# Designing a minibinder for a bacterial DUF5655 domain-containing protein

Target sequence: MFTVDSLIAGKDPVVQRIYDRLIDVLAGLGPIGQDAKKTSIHLTAGEGGTAFAGVHPRRAGILLNVRTSAPIESPRVRKLEQVSRSRFHNEILLNAPEEVDAELAGWLGEAYGLSKPAD

Starting binder: DEEEELEFLKESLRRNPESVPEMTEESLFELVDEMPEEDQRVMIELYEEYEEEGDEEALREFLRLLIEYVKQ

This is the structural model for those sequences.
Amino acid sequence: MFTVDSLIAGKDPVVQRIYDRLIDVLAGLGPIGQDAKKTSIHLTAGEGGTAFAGVHPRRAGILLNVRTSAPIESPRVRKLEQVSRSRFHNEILLNAPEEVDAELAGWLGEAYGLSKPAD
Amino acid sequence: DEEEELEFLKESLRRNPESVPEMTEESLFELVDEMPEEDQRVMIELYEEYEEEGDEEALREFLRLLIEYVKQ
């Protein structure tokens, strides 16, 4: 059984602080599911939504993947990968809670909107 | 969807295995998750040796096994 706590346990305390800030910022978008896998946490738009972001804990940071329909054009994206005809992975390293800012929140909001289940 | 994404990734790697170092960690582990459980454990251990200890040989072995998987 994998849990968010188990994936962050033993890491630098900053990892928990980044994650807490990330969840706090995302709470305004709507329902958020936190699906802990073996090595990462998938963030979903509610219980029926697909993942719009992936959280990969590091020793002292979080490697965040944001799923979009177009590339995020920013130097913050360290790897941009087309993963289907219409979807991109945008890999962003977060080293401090302050890096979860309005710019990142905007990108996550777009990703969230794309992932919502149809009404 | 996830099946379409996974097949897209596999086909891309079959055409160009040299693209593996450019893949996001998310995509690498989507492929690992498809492997048999005993192989997943090996892949995770190799990646952890790389991540935690800087073992570059472990990363190379991880990538080699991933390429081998997508080619079968």

All structures and binding outcomes here are computed predictions, not measurements.

## Helix 4 and other binder sites

Does I44V compromise predicted binding? It doesn't; it strengthens it. In the binder's fourth helix, I44 rests against target loop residues K38 and T39. The smaller valine keeps only T39, and binder Q40 loses its hydrogen bond to target K38. These contacts do not explain the gain. This variant becomes the parent sequence, the design on which further edits are made.

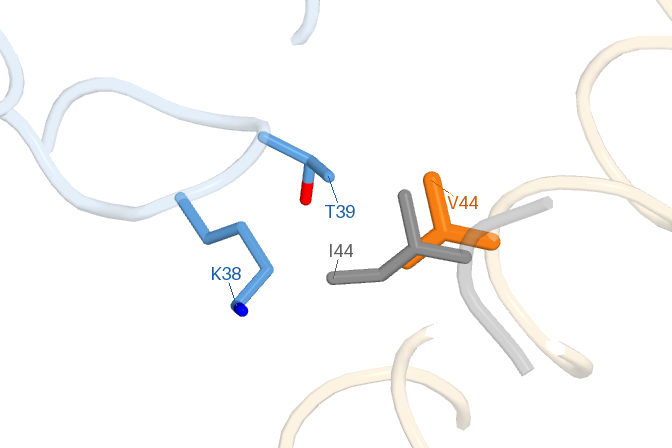
I44V beside target K38 and T39, with the old side chain gray, the new one orange and target residues blue. Throughout, dashed lines are the polar contacts of just the one model drawn; a bond that most other predictions lack is treated as absent in the text.

Is the variant with L9D, T24D and E51Y expected to keep, gain or lose binding? It is likely to lose a great deal, and is dropped. It cannot be placed reliably on the target. In the parent sequence, L9 touches target V83, loop residue T24 hydrogen-bonds to target E81 and H89, and E51 pairs with target R58. Aspartate at 24 would bring negative charge near target E81 and E91, a plausible problem, though any of the edits could be responsible.

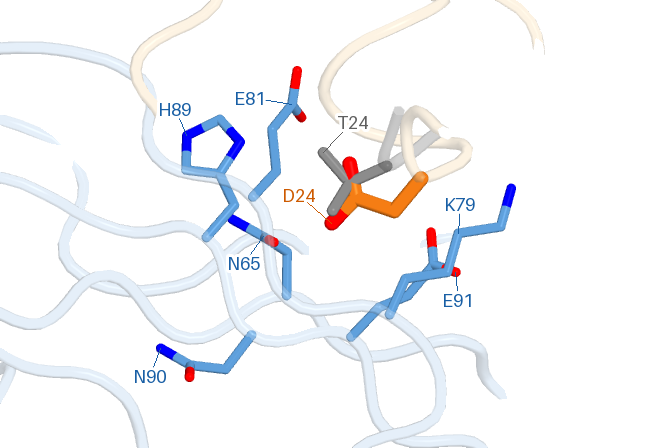
T24D laid onto the earlier design's pose, with target K79, E81, H89 and E91.

How does predicted binding shift, if at all, with E22W, E52K and E53K? It shifts sharply downward, so the parent sequence stays. Position 22, in helix 2, only grazes the target with either side chain. E52 makes a backbone hydrogen bond with target R59 and E53 brushes the same arginine, whereas neither lysine holds a steady contact. Charge repulsion is a reasonable guess, but this round does not separate the edits.

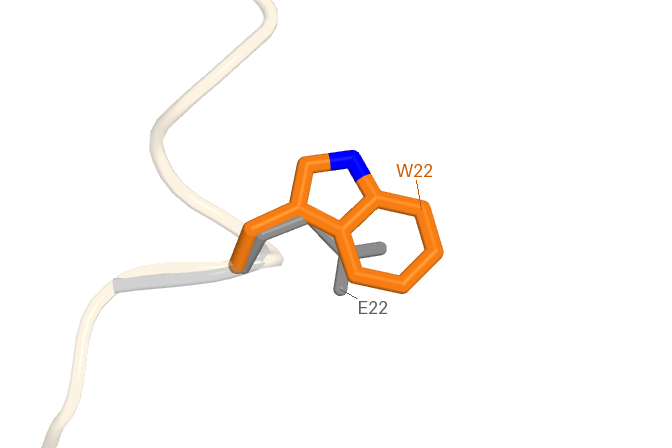
E22W, with no target residue close enough to be drawn.

## Helix 3 and the target's strands

True or false: E26W, F29M and E51I together would favor predicted binding? True, and all three are carried forward. E26 hydrogen-bonds to target H42 and H56, while tryptophan spreads across target H42, A51, A53, G54, N65, R67 and H89. The small alanines and glycine probably leave room for its flat ring. Position 29 skims target T39 before and after, and I51 still leans on target R58 without the old salt bridge. The tryptophan is the most visible change, but the gain belongs to the set.

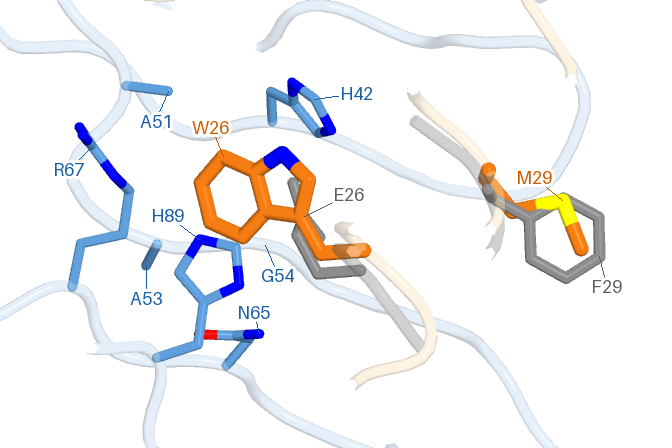
E26W and F29M, with target H42, A51, A53, G54, N65, R67 and H89.

What does W26T do to the modelled bound state? It destabilises it, and W26 stays. Threonine hydrogen-bonds to target H56 and touches N65 and H89, but cannot reach the rest of the surface under the ring. This lone edit suggests that the broad coverage is worth more here than the added hydrogen bond.

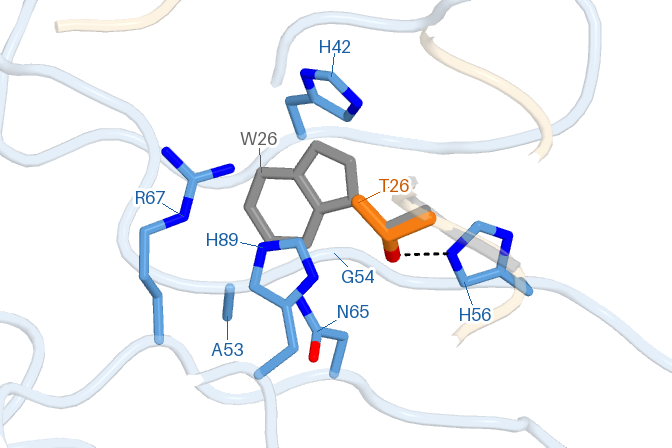
W26T, with target H42, A53, G54, H56, N65, R67 and H89.

## Helix 1

Does F8R compromise predicted binding? Yes, and it is set aside. F8 lies across target strand residues Q82, V83 and S84, while arginine only brushes S84. A flexible, charged chain seems a poor substitute for an aromatic ring over this valine-centred patch.

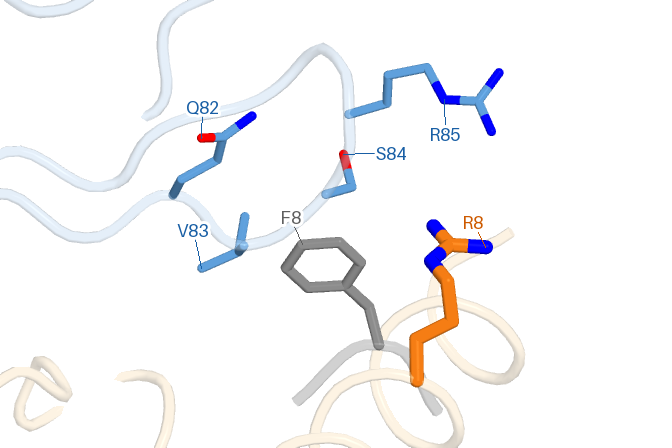
F8R, with target Q82, V83, S84 and R85.

Should we expect E5I to keep, gain or lose binding? It is likely to gain, and becomes the parent sequence. E5 touches target V83 and forms a salt bridge with target R67. Isoleucine sits against both, while binder E2 takes up the pairing with R67. The design may thus gain a nonpolar partner for the valine without leaving the arginine's charge unmet.

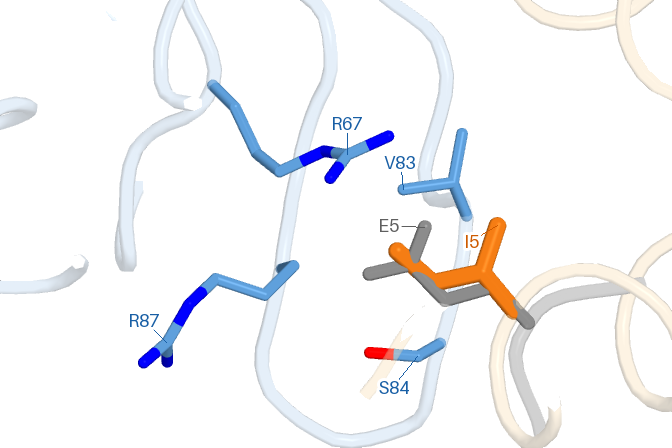
E5I, with target R67, V83, S84 and R87.

## Around helices 2 and 3

Which way does predicted binding move with W26Q, Q40W and E52K? It moves far downward, and the edits are discarded. No dependable bound arrangement emerges. The edits remove the ring at 26, put a bulky group where Q40 meets target K38, and reverse the charge of E52, now paired with target R59. Both variants containing E52K fare very poorly, but neither isolates it.

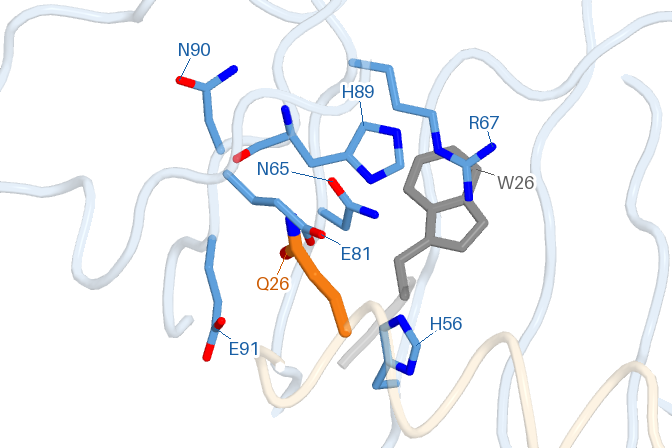
W26Q, with target H56, N65, R67, E81, H89 and E91.

True or false: W26T would favor predicted binding now that I5 is present? False; it would again disfavor it, so the parent sequence stands. W26 here also reaches target F52 and hydrogen-bonds to target H42. Threonine gives up both, along with much of the surrounding surface. New hydrogen bonds from T26 and binder E25 to target H56 apparently do not make up the difference.

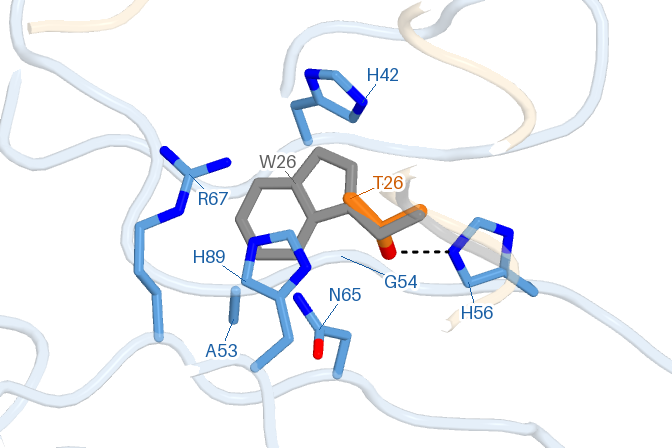
W26T, with target H42, A53, G54, H56, N65, R67 and H89.

How do P21E, E22G and W26T together affect the modelled bound state? It is essentially unaltered, and the edits are not kept. Position 21 hydrogen-bonds to target K79 through the backbone, which works with either residue, and position 22 stays marginal. T26 covers the same reduced patch as before. The helix 2 edits may offset that loss, but the contacts do not show how.

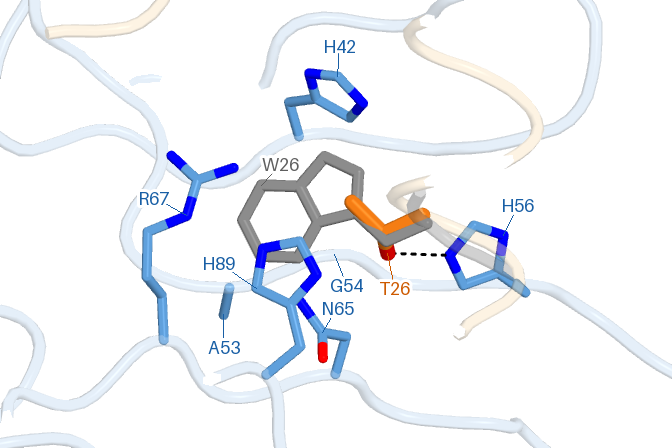
W26T, with target H42, A53, G54, H56, N65, R67 and H89.

Do E22H, E25L and E30Y compromise predicted binding? Yes, so none is carried forward. L25 preserves the contacts with target H56 and L63 and the backbone hydrogen bond to target E91, but loses the salt bridge with target R58. Y30 gains contact with target H42 and a hydrogen bond to target R67, while H22 only grazes target K79. The missing charge pair is a possible cause, untested on its own.

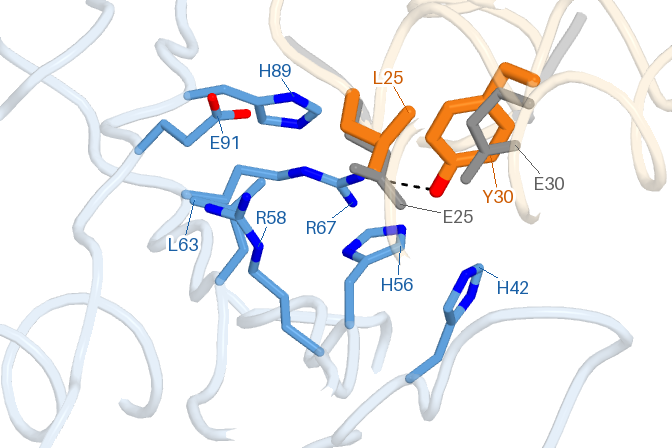
E25L and E30Y, with target H42, H56, R58, L63, R67, H89 and E91.

Is E22G expected to keep, gain or lose binding? It is likely to keep it, and the parent sequence is unchanged. Glutamate and glycine both just skirt target K79, L80 and E81, so this side chain appears to contribute little.

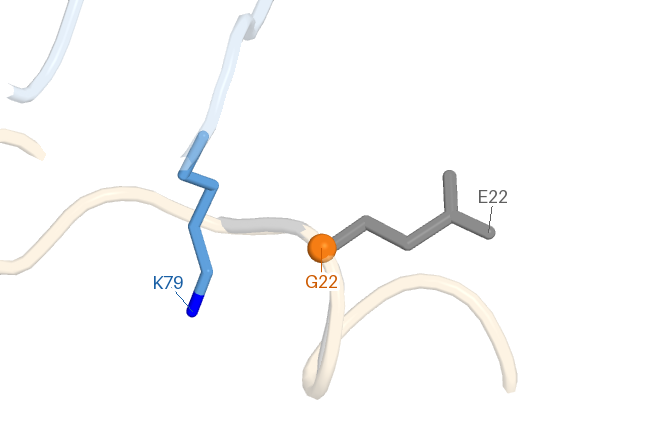
E22G, near target K79.

Does predicted binding shift with S12K, W26T and E30M? It hardly shifts, and the variant is not adopted. S12, in helix 1, has no lasting target contact, but lysine forms a salt bridge with target E81 and a hydrogen bond to the backbone of target Q82. T26 hydrogen-bonds to target H56 and N65, and M30 stays peripheral. The lysine may compensate for the lost ring, though it is never tried alone.

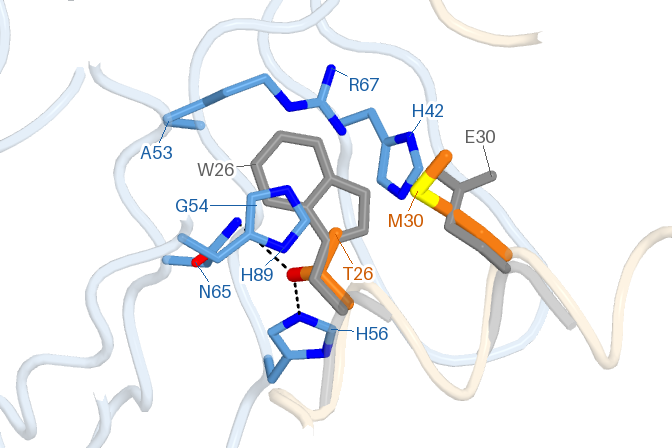
W26T and E30M, with target H42, A53, G54, H56, N65, R67 and H89.

## The edges of the interface

True or false: Q40M would favor predicted binding? False; it would disfavor it, and Q40 stays. Both side chains lie against target K38, but the salt bridge between that lysine and binder E37 disappears. A polar neighbour may suit this charged loop better than methionine does.

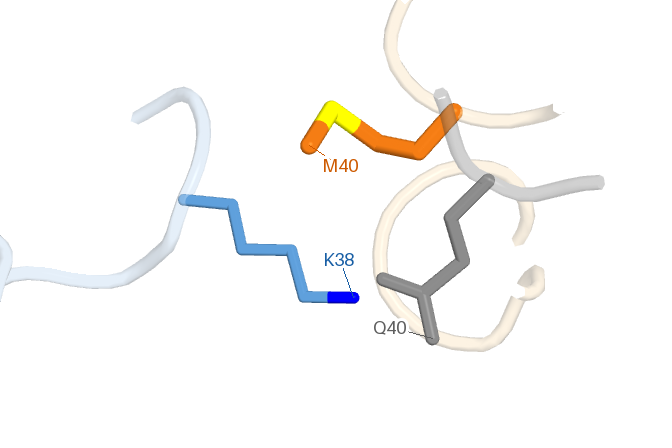
Q40M, beside target K38.

What is the impact of E30M on the modelled bound state? There is little or none, so the parent sequence stays. E30 lightly touches target H42 and R67, and methionine lightly touches R67 and H89. Neither seems engaged enough to matter.

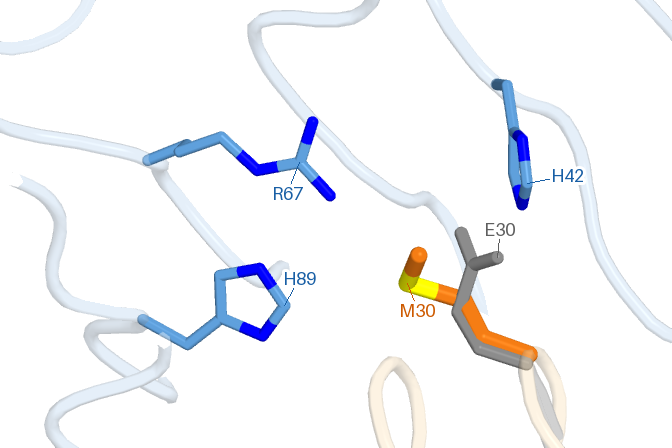
E30M, with target H42, R67 and H89.

Do E2D, F8T and E30N compromise predicted binding? Yes, and they are left behind. D2 keeps the salt bridge with target R67, and N30 adds a hydrogen bond to target H42. T8, however, only skims target V83 and S84, and binder E37 loses its pairing with target K38. Removing the ring is a likely contributor, since F8R alone also weakens predicted binding.

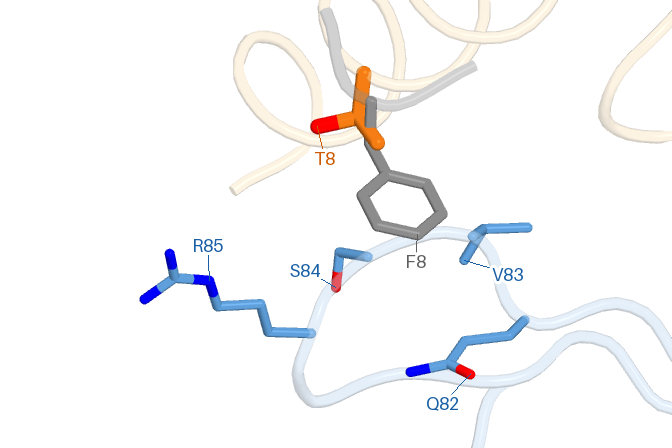
F8T, with target Q82, V83, S84 and R85.

## What this target wants

The best design carries E5I, E26W, F29M, I44V and E51I. Its interface is modelled confidently, and it is predicted to bind far better than the starting binder.

Final sequence: DEEEILEFLKESLRRNPESVPEMTEWSLMELVDEMPEEDQRVMVELYEEYIEEGDEEALREFLRLLIEYVKQ

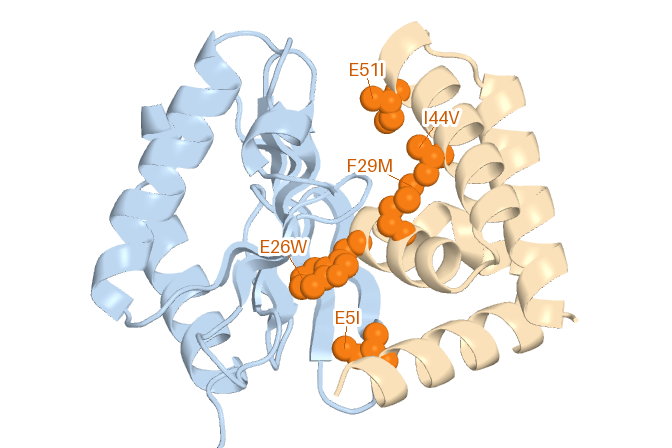
The final complex, with the target pale blue, the binder pale orange and side chains that differ from the start as orange spheres.

The predictions favor a large, flat side chain at binder position 26, over target A53 and G54 and their polar neighbours. Threonine there keeps pace only alongside certain other edits. They also favor nonpolar cover for target V83, from I5 and the aromatic F8, with L9 alongside.

The best model retains backbone hydrogen bonds from binder positions 21 and 23 to target K79, and hydrogen bonds from the small polar T24 and S27 to target E81 and H89. Its acidic E2, E25, E37 and E52 meet target R67, R58, K38 and R59, respectively. Near the target's K38 and T39, the predictions prefer glutamine to methionine at 40 and valine to isoleucine at 44. Position 22 tolerates glycine, and position 30 methionine.

The predictions argue against replacing F8 with a polar or charged residue, or shrinking W26 alone. Aspartate at 9 or 24, leucine at 25 and lysine at 52 or 53 also warrant caution, though that evidence comes only from combined edits.